Mutations of a nanobody designed against a DUF2787 family protein

Target, a DUF2787 family protein from Yersinia intermedia: MKSKLLAVSFVFRDIHYSPDNGGYHPVEIRLTHDNDQFYFDYITDLAYMGHVYPELEKEIDFSWSQHYAFYAGVGDLTHRDGCELFTLWQSNFINYWLMGVYTPQILWES

Starting nanobody, with residues numbered consecutively along the chain: QVQLVESGGGSVQAGGSLRLSCAASGVTLGLFFMGWFRQAPGKQREFVAAIILGDVLIYYADSVKGRFTITRDNAKNTMYLQMDSLKPEDTAVYYCNALALLFSTDGNDYWGQGTQVTVSS

Predicted structure:
Amino acid sequence: MKSKLLAVSFVFRDIHYSPDNGGYHPVEIRLTHDNDQFYFDYITDLAYMGHVYPELEKEIDFSWSQHYAFYAGVGDLTHRDGCELFTLWQSNFINYWLMGVYTPQILWES
Amino acid sequence: QVQLVESGGGSVQAGGSLRLSCAASGVTLGLFFMGWFRQAPGKQREFVAAIILGDVLIYYADSVKGRFTITRDNAKNTMYLQMDSLKPEDTAVYYCNALALLFSTDGNDYWGQGTQVTVSS
């Protein structure tokens, strides 16, 4: 039997992003595959956070599968606020992609 | 709403070529993913090729690499699949698919009605 494709993730990284230098925050976009169709699962923007030992942590999260949005420092957002944040996030992401700041990686899951 | 219409299917002998088109109409802003899937009789639909973020990131299923080329004409909102060195195993209905970059409960996916490709030996 052939392996069934379950999901695909896209990771967009600025290879120069670090706590010391700053840069463009990584973005992860995951699609699930079900019944011959791809669906958005989530989009997550990450940032280095922490005082002494900065670690990459979720800064913004949009979940289609769980139908909520999250913004660090605020927590879970209402649907309306989530949609407004997404519009701003999308505009920035597309611009950064067009500027060539990201190195993309594709990860297939089966 | 996005509508997708495929064309360019037909019959060809093994080793031949066909070019499929998928025209997108309606509100097409923010199409994250556009791709081709195919379904042979009695088999599950399978992924063929995709363009992500316009025409910047392109991916092919292993079975078609080196033989198929996916492109997109952004001015016409049309995606193409150039299929060369066709084999009988490529015989299938080919479907165009798109995912819109929208945060919504109403679904983000769109499908065409399909176009038949038949490759005879």
């Amino acid at each position: 039997m052939k392996s069934k494709l379950l999901a695909v993730s896209f990771v967009f990284r600025d290879i120069h992003y670090s706590p010391d230098n700053g840069g463009y925050h990584p973005v992860e976009i995951r699609l699930t595959h079900d019944n011959d169709q791809f669906y958005f699962d989530y989009i997550t923007d990450l940032a280095y956070m922490g005082h002494v030992y900065p670690e990459l942590e979720k800064e913004i999260d949009f979940s289609w599968s769980q139908h909520y949005a999250f913004y660090a420092g605020v927590g879970d957002l209402t649907h309306r606020d989530g949609c407004e944040l997404f519009t701003l996030w999308q505009s920035n992401f597309i611009n950064y992609w067009l500027m060539g700041v990201y190195t993309p990686q594709i990860l297939w899951e089966s | 709403q996005v509508q997708l219409v495929e064309s360019g299917g037909g019959s060809v002998q093994a080793g031949g070529s066909l070019r499929l088109s998928c025209a997108a109409s309606g509100v097409t802003l923010g199409l994250f993913f556009m791709g081709w899937f195919r379904q042979a009789p009695g088999k599950q639909r399978e992924f063929v090729a995709a363009i992500i973020l316009g025409d910047v990131l392109i991916y092919y299923a292993d079975s078609v690499k080196g033989r198929f080329t996916i492109t997109r004409d952004n001015a016409k909102n049309t995606m193409y699949l150039q299929m060369d060195s066709l084999k009988p195993e490529d015989t299938a209905v080919y479907y165009c698919n798109a995912l819109a970059l929208l945060f919504s409960t109403d679904g983000n996916d769109y499908w065409g009605q399909g176009t038949q490709v038949t490759v005879s030996s």

All structures and binding effects described here are computed predictions, and none has been measured.

Trial 1. The starting design, which serves as the first lead, receives p.Leu53Arg and p.Val56Trp in CDR2. Leu53 lies against target Phe12, Phe93 and Trp97, and Val56 also meets Trp97. The predicted effect is negative. No reliable binding pose emerges, plausibly because this aromatic patch accommodates a charge or a much bulkier side chain poorly.

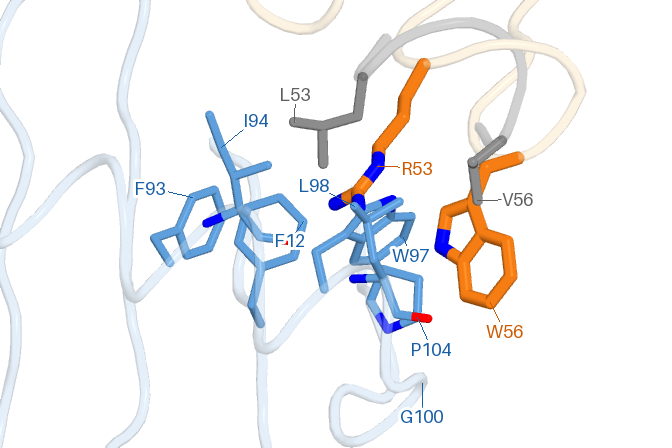
p.Leu53Arg and p.Val56Trp overlaid on the earlier pose near target Phe12, Phe93 and Trp97, with old side chains gray, new ones orange and target residues blue. Only one of the repeated predictions is pictured each time, with dashes for its possible hydrogen bonds; the discussion ignores those that don't recur across predictions.

Trial 2. The mutations are p.Phe103Leu and p.Ser104Pro in CDR3. Phe103 occupies a pocket formed by target Phe62, Trp64, Ala69, Gly82, Cys83 and Phe86, while Ser104 only grazes Trp64. Predicted binding is greatly reduced, and the complex cannot be modelled with confidence. Leucine may underfill the pocket, and proline may distort the loop.

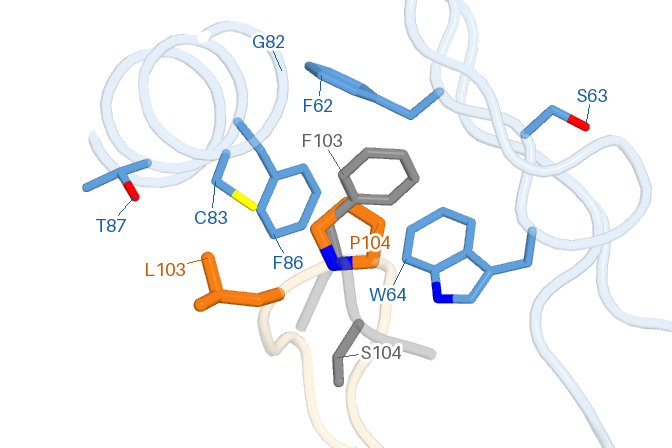
p.Phe103Leu and p.Ser104Pro near target Phe62, Trp64 and Phe86.

Trial 3. Here p.Leu57Ile accompanies p.Phe103Ser. Leu57 in CDR2 rests on target Pro104 and Ile106, and Phe103 fills the pocket just described. The pair is predicted to be very harmful and yields no dependable pose. Serine is the likelier cause, since it would leave a hydrophobic cavity nearly empty, whereas isoleucine preserves size and character.

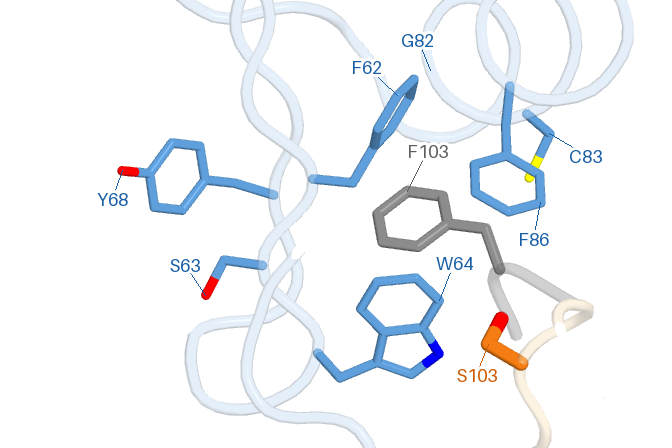
p.Phe103Ser overlaid on the earlier pose among target Phe62, Trp64 and Phe86.

Trial 4. p.Tyr59Asp replaces a CDR2 ring that contacts target Trp108, and p.Phe103Leu replaces the ring in the Phe62 pocket. This variant is far inferior by the score, with its placement uncertain. Two aromatic contacts are given up at once, and either loss could be responsible.

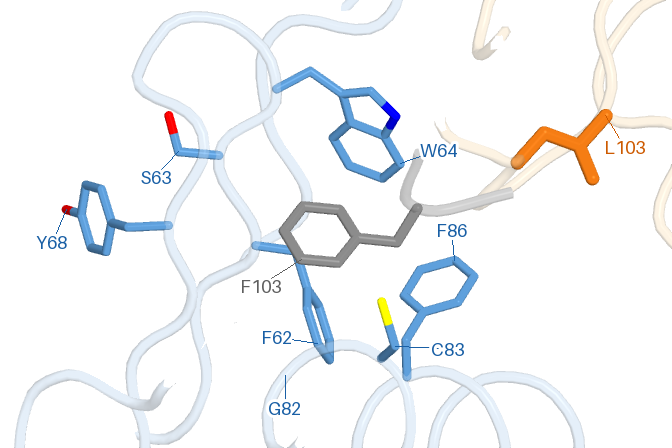
p.Phe103Leu overlaid on the earlier pose beside target Phe62, Trp64 and Phe86.

Trial 5. Threonine enters at two sites through p.Phe33Thr and p.Val56Thr. Phe33 in CDR1 leans on target Phe38, and Val56 on target Trp97. Predicted binding is reduced. No trustworthy pose is available, but a small, partly polar side chain probably covers these target rings less well.

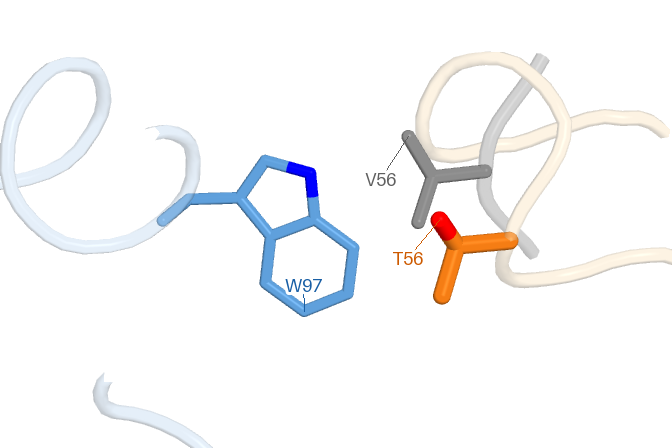
p.Val56Thr overlaid on the earlier pose next to target Trp97.

Trial 6. Two CDR1 positions change, with p.Leu31Ile and p.Phe33Met. The binder's Leu31 has no lasting contact with the target, while Phe33 meets target Phe38. The predicted effect is strongly positive, and this variant becomes the current lead. Ile31 likewise makes no stable contact, and Met33 retains Phe38. Framework Phe37 gains target Asp36, and binder Leu57 leaves target Pro104. Flexible methionine may fit Phe38 more comfortably, or Ile31 may help shape the loop, but the contacts do not explain so large a gain.

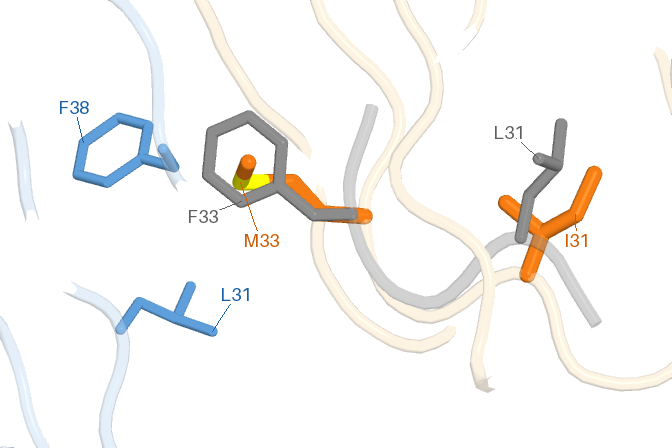
p.Leu31Ile and p.Phe33Met with target Leu31 and Phe38.

Trial 7. The current lead receives p.Phe103Tyr and p.Thr105Glu. Phe103 sits in its pocket, and Thr105, also in CDR3, brushes target His67. The combination is predicted to be harmful. Tyr103 keeps most of the pocket, exchanging target Trp64 for His79, while Glu105 finds no steady partner. Binder Phe32 loses target Leu31, and binder Phe37 loses target Asp36. These losses or the added negative charge may account for the decline.

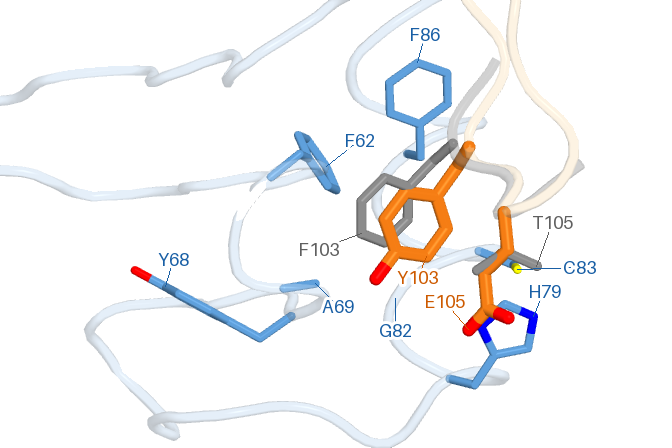
p.Phe103Tyr and p.Thr105Glu near target Phe62, His79 and Phe86.

Trial 8. p.Phe103Tyr is now paired with p.Ile52Thr. Phe103 contacts the pocket around target Phe62 and Phe86, and Ile52 in CDR2 touches target Phe10. The predicted effect is strongly negative, and no convincing pose results. Both mutations add a hydroxyl at a hydrophobic contact, but without a pose the cause remains unclear.

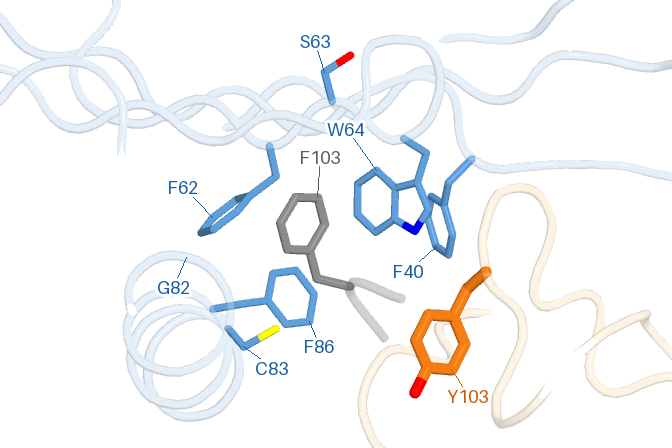
p.Phe103Tyr overlaid on the earlier pose among target Phe62, Trp64 and Phe86.

Trial 9. CDR2 takes p.Leu53Met and p.Leu57His. In the current lead, Leu53 touches target Phe12, Phe93 and Trp97, and Leu57 touches target Ile106 and Trp108. The variant is inferior by the score. Met53 loses Phe12, and His57 trades Trp108 for target Pro104. Leucine may match these nonpolar surfaces better, particularly in comparison with polar histidine.

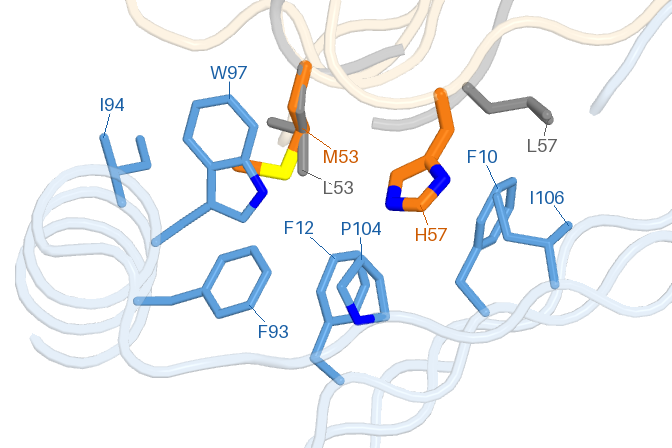
p.Leu53Met and p.Leu57His near target Phe93, Trp97, Pro104 and Ile106.

Trial 10. The CDR3 mutations are p.Leu101Phe and p.Phe103Met. Leu101 contacts target Phe40, Phe86 and Gln90, with a hydrogen bond from its backbone to Gln90, and Phe103 holds the neighboring pocket. Predicted binding is sharply reduced. Phe101 additionally reaches target Ile29, Ile43, Phe93 and Ile94 but loses the hydrogen bond, while Met103 no longer touches target Ala69 or Gly82. Wider contact at 101 apparently cannot offset a lost bond and a less completely filled pocket.

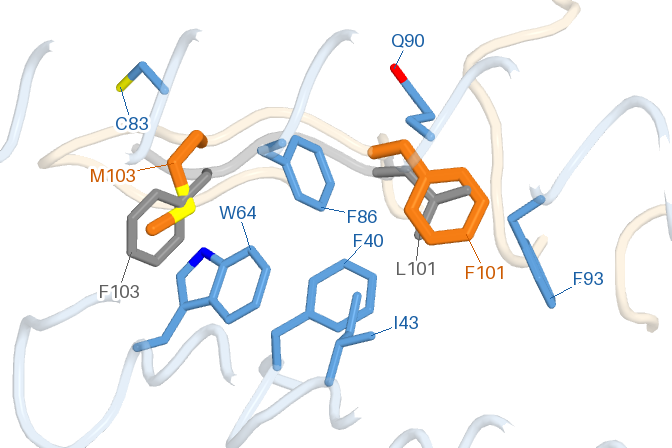
p.Leu101Phe and p.Phe103Met with target Phe40, Trp64, Phe86 and Gln90.

Trial 11. This trial combines p.Phe32His and p.Leu57Val. Phe32 in CDR1 nestles among target Phe10, Phe12, Ile29, Leu31 and Phe40, and Leu57 spans target Ile106 and Trp108. The change is predicted to be highly harmful, leaving the pose unresolved. Histidine would put polar atoms into a wholly hydrophobic cluster, and valine may be too short to replace leucine.

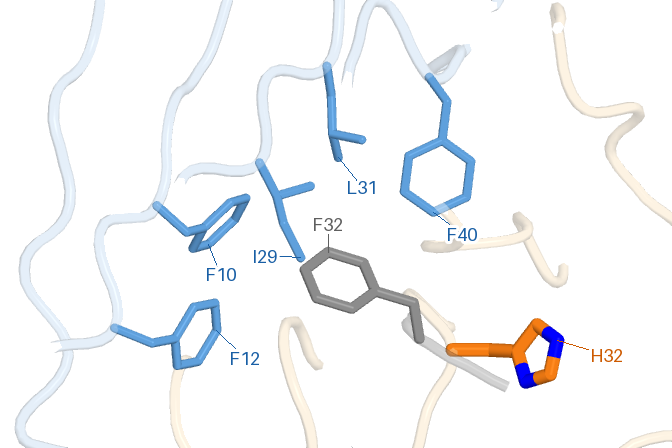
p.Phe32His overlaid on the earlier pose among target Phe10, Phe12, Ile29, Leu31 and Phe40.

Trial 12. p.Ile52Arg alters the residue touching target Phe10, and p.Ala100Val enlarges a CDR3 residue that only skims target Phe40. By the score, the result is far inferior to the current lead. No reliable pose is found. A long, charged arginine probably suits the Phe10 surface poorly, though valine could also crowd the loop.

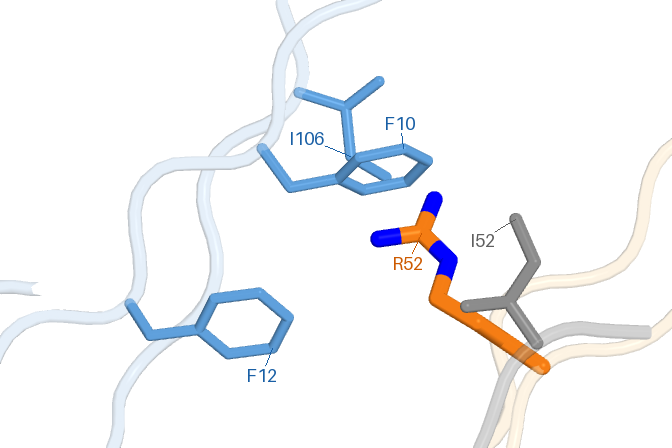
p.Ile52Arg overlaid on the earlier pose near target Phe10, Phe12 and Ile106.

Trial 13. The pair is p.Gly30His in CDR1 and p.Leu99Val in CDR3. Gly30 lightly touches target Gln90 and Ile94, while Leu99 contacts target Leu31, Phe38 and Phe40. The predicted effect is markedly negative. His30 settles against Gln90, but the shorter Val99 no longer reaches target Leu31. Among other shifts, binder Asn108 loses a hydrogen bond to target Trp64. Reduced reach at 99 and lost glycine flexibility at 30 are both plausible causes.

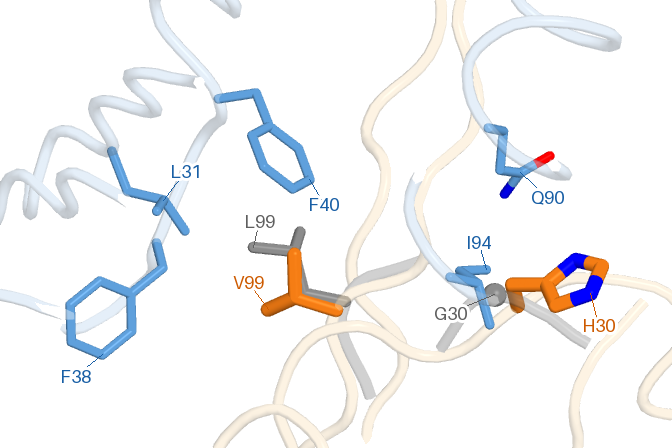
p.Gly30His and p.Leu99Val with target Leu31, Phe38, Phe40 and Gln90.

Trial 14. p.Leu99Ile and p.Phe103Leu change the residue lying on target Leu31, Phe38 and Phe40 and the one in the Phe62 pocket. Predicted binding is much reduced, with no credible pose. Leu103 has now fared very poorly alongside three different mutations, suggesting that the pocket needs a ring. Isoleucine's branching close to the backbone may add to the cost.

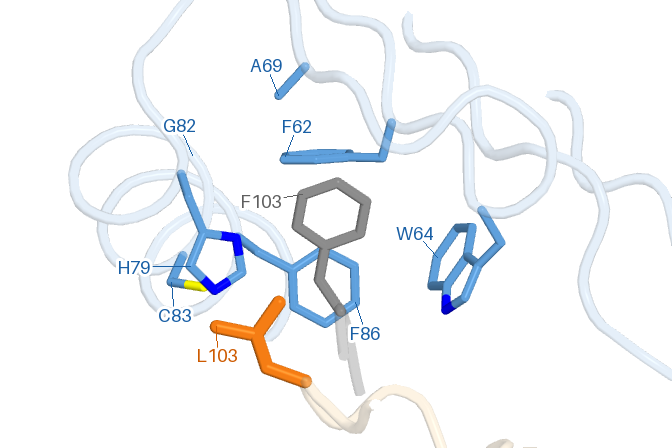
p.Phe103Leu overlaid on the earlier pose near target Phe62, Trp64 and Phe86.

Trial 15. The mutations are p.Leu53Asn and p.Leu99Trp. Leu53 contacts target Phe12, Phe93 and Trp97, and Leu99 contacts target Leu31, Phe38 and Phe40. Together they are predicted to be harmful. The nanobody adopts a different pose, in which Asn53 merely grazes target Leu88 and Trp99 target Tyr71. Polarity at 53 or excess bulk at 99 may disfavor the original arrangement.

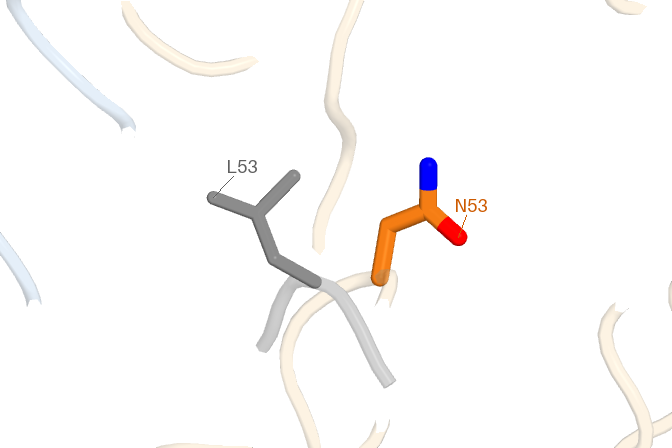
p.Leu53Asn with the old binder overlaid on the new pose and no target residue close enough to be drawn.

Trial 16. p.Phe103Tyr is combined with p.Asp109Asn, also in CDR3. Phe103 occupies its usual pocket, and Asp109 makes only slight contact with target Gln37. Predicted binding is improved, and the variant becomes the current lead. Tyr103 again exchanges target Trp64 for His79. Asn109 lies against Gln37 and hydrogen-bonds to the backbone of target Phe38, while the backbones of binder Leu53 and Ser104 gain bonds to target Trp97 and Trp64, respectively. Unlike aspartate, asparagine can donate a side-chain hydrogen bond. Given the results with Tyr103 in trials 7 and 8, Asn109 may be the main contributor, although it is not tested alone.

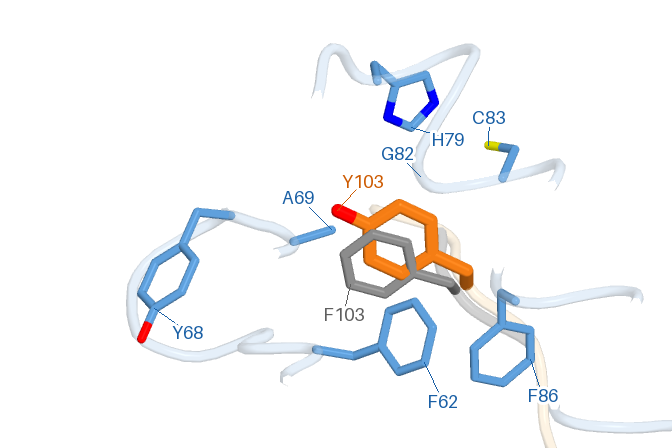
p.Phe103Tyr with target Phe62, Ala69, His79 and Phe86.

Trial 17. The current lead receives p.Ile52Thr and p.Leu102Thr. Ile52 contacts target Phe10, and Leu102 in CDR3 sits at the fringe of target Trp64 and Phe86. The predicted effect is positive, so both are carried forward in the current lead. Each threonine keeps its predecessor's contacts. Binder Val56 gains target Phe10 and Pro104, and framework Phe47 gains target Asp36, while binder Leu53 loses target Phe12 and its bond to Trp97. Smaller side chains may let the loops resettle. Thr52 and Tyr103 also occurred together in trial 8, so their effect seems to depend on the residues at 102 or 109.

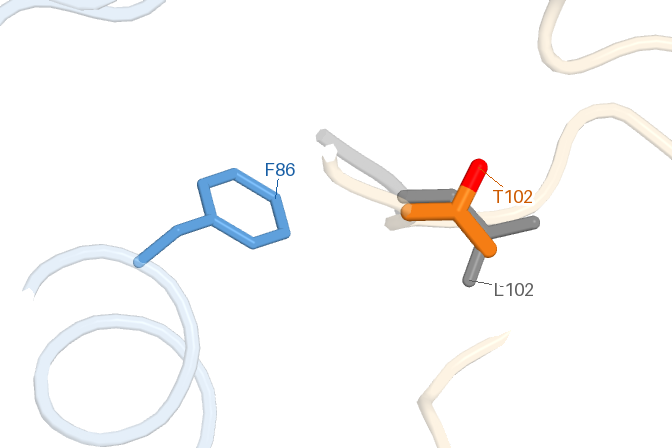
p.Leu102Thr beside target Phe86.

Trial 18. The mutations p.Gly30Asp and p.Leu101Ile affect two residues whose backbones hydrogen-bond to target Gln90. Leu101 also contacts target Phe40, Phe86 and Trp89. The variant is inferior by the score. Asp30 loses its bond and only brushes target Gln90 and Ile94. Ile101 keeps its bond but exchanges target Phe40 for Phe93. Glycine may allow the closer backbone approach, and leucine's shape may suit Phe40 better.

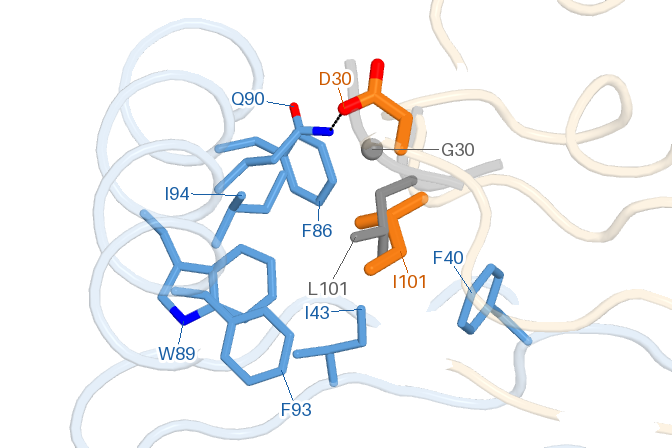
p.Gly30Asp and p.Leu101Ile near target Phe40, Gln90 and Phe93.

Trial 19. p.Phe32Ile is paired with p.Ser104Val. Phe32 fills the cluster of target Phe10, Phe12, Ile29, Leu31 and Phe40, and Ser104 has marginal contact with target Trp64. The pair is predicted to be very harmful. Ile32 retains only Phe40 from that cluster and picks up target Trp97, while binder Met33 loses target Leu31. A backbone hydrogen bond from Val104 to Trp64 and a salt bridge from binder Arg45 to target Asp36 do not compensate. As with histidine, the likely problem is the loss of a large nonpolar ring.

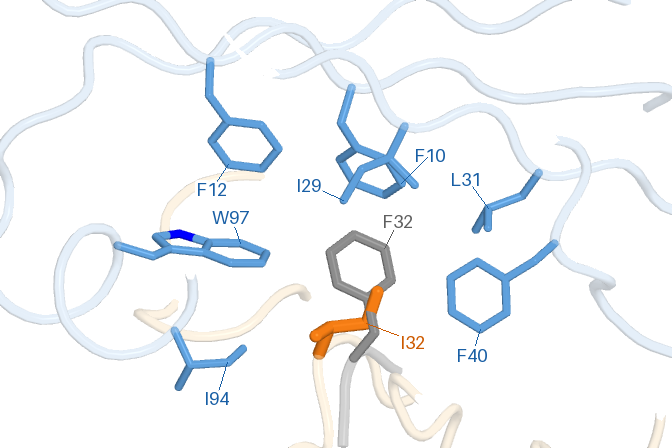
p.Phe32Ile among target Phe10, Phe12, Ile29, Leu31, Phe40 and Trp97.

The best design overall comes from trial 17 and carries p.Leu31Ile, p.Phe33Met, p.Ile52Thr, p.Leu102Thr, p.Phe103Tyr and p.Asp109Asn. Its interface is modelled with confidence, and its predicted binding is greatly improved over the start.

Final sequence: QVQLVESGGGSVQAGGSLRLSCAASGVTLGIFMMGWFRQAPGKQREFVAAITLGDVLIYYADSVKGRFTITRDNAKNTMYLQMDSLKPEDTAVYYCNALALTYSTDGNNYWGQGTQVTVSS

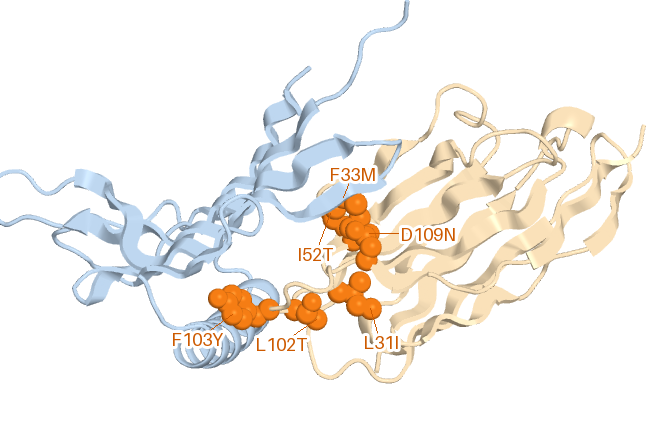
The whole final complex, with the target pale blue, the binder pale orange and side chains that differ from the start as orange spheres.

For this target, the predictions favor two aromatic anchors on the binder: phenylalanine at 32 in the hydrophobic cluster around target Phe10 and Phe40, and tyrosine or phenylalanine at 103 in the pocket around target Phe62 and Phe86. They favor medium-sized nonpolar side chains around these anchors, with Met33 and Leu99 over target Leu31, Leu101 against target Phe40 and Phe86, and Leu53, Val56 and Leu57 along target Trp97, Ile106 and Trp108. Preferred polar contacts are hydrogen bonds from the backbones of binder Gly30 and Leu101 to target Gln90, and from a neutral amide at 109 to target Gln37 and the Phe38 backbone. Threonine suits 52 and 102 in the final combination.

The predictions argue against shrinking either anchor, placing charges on the aromatic surfaces, replacing Gly30, or changing the size or branching of Leu99 and Leu101. Because every trial changes two residues, these preferences for individual positions remain inferences.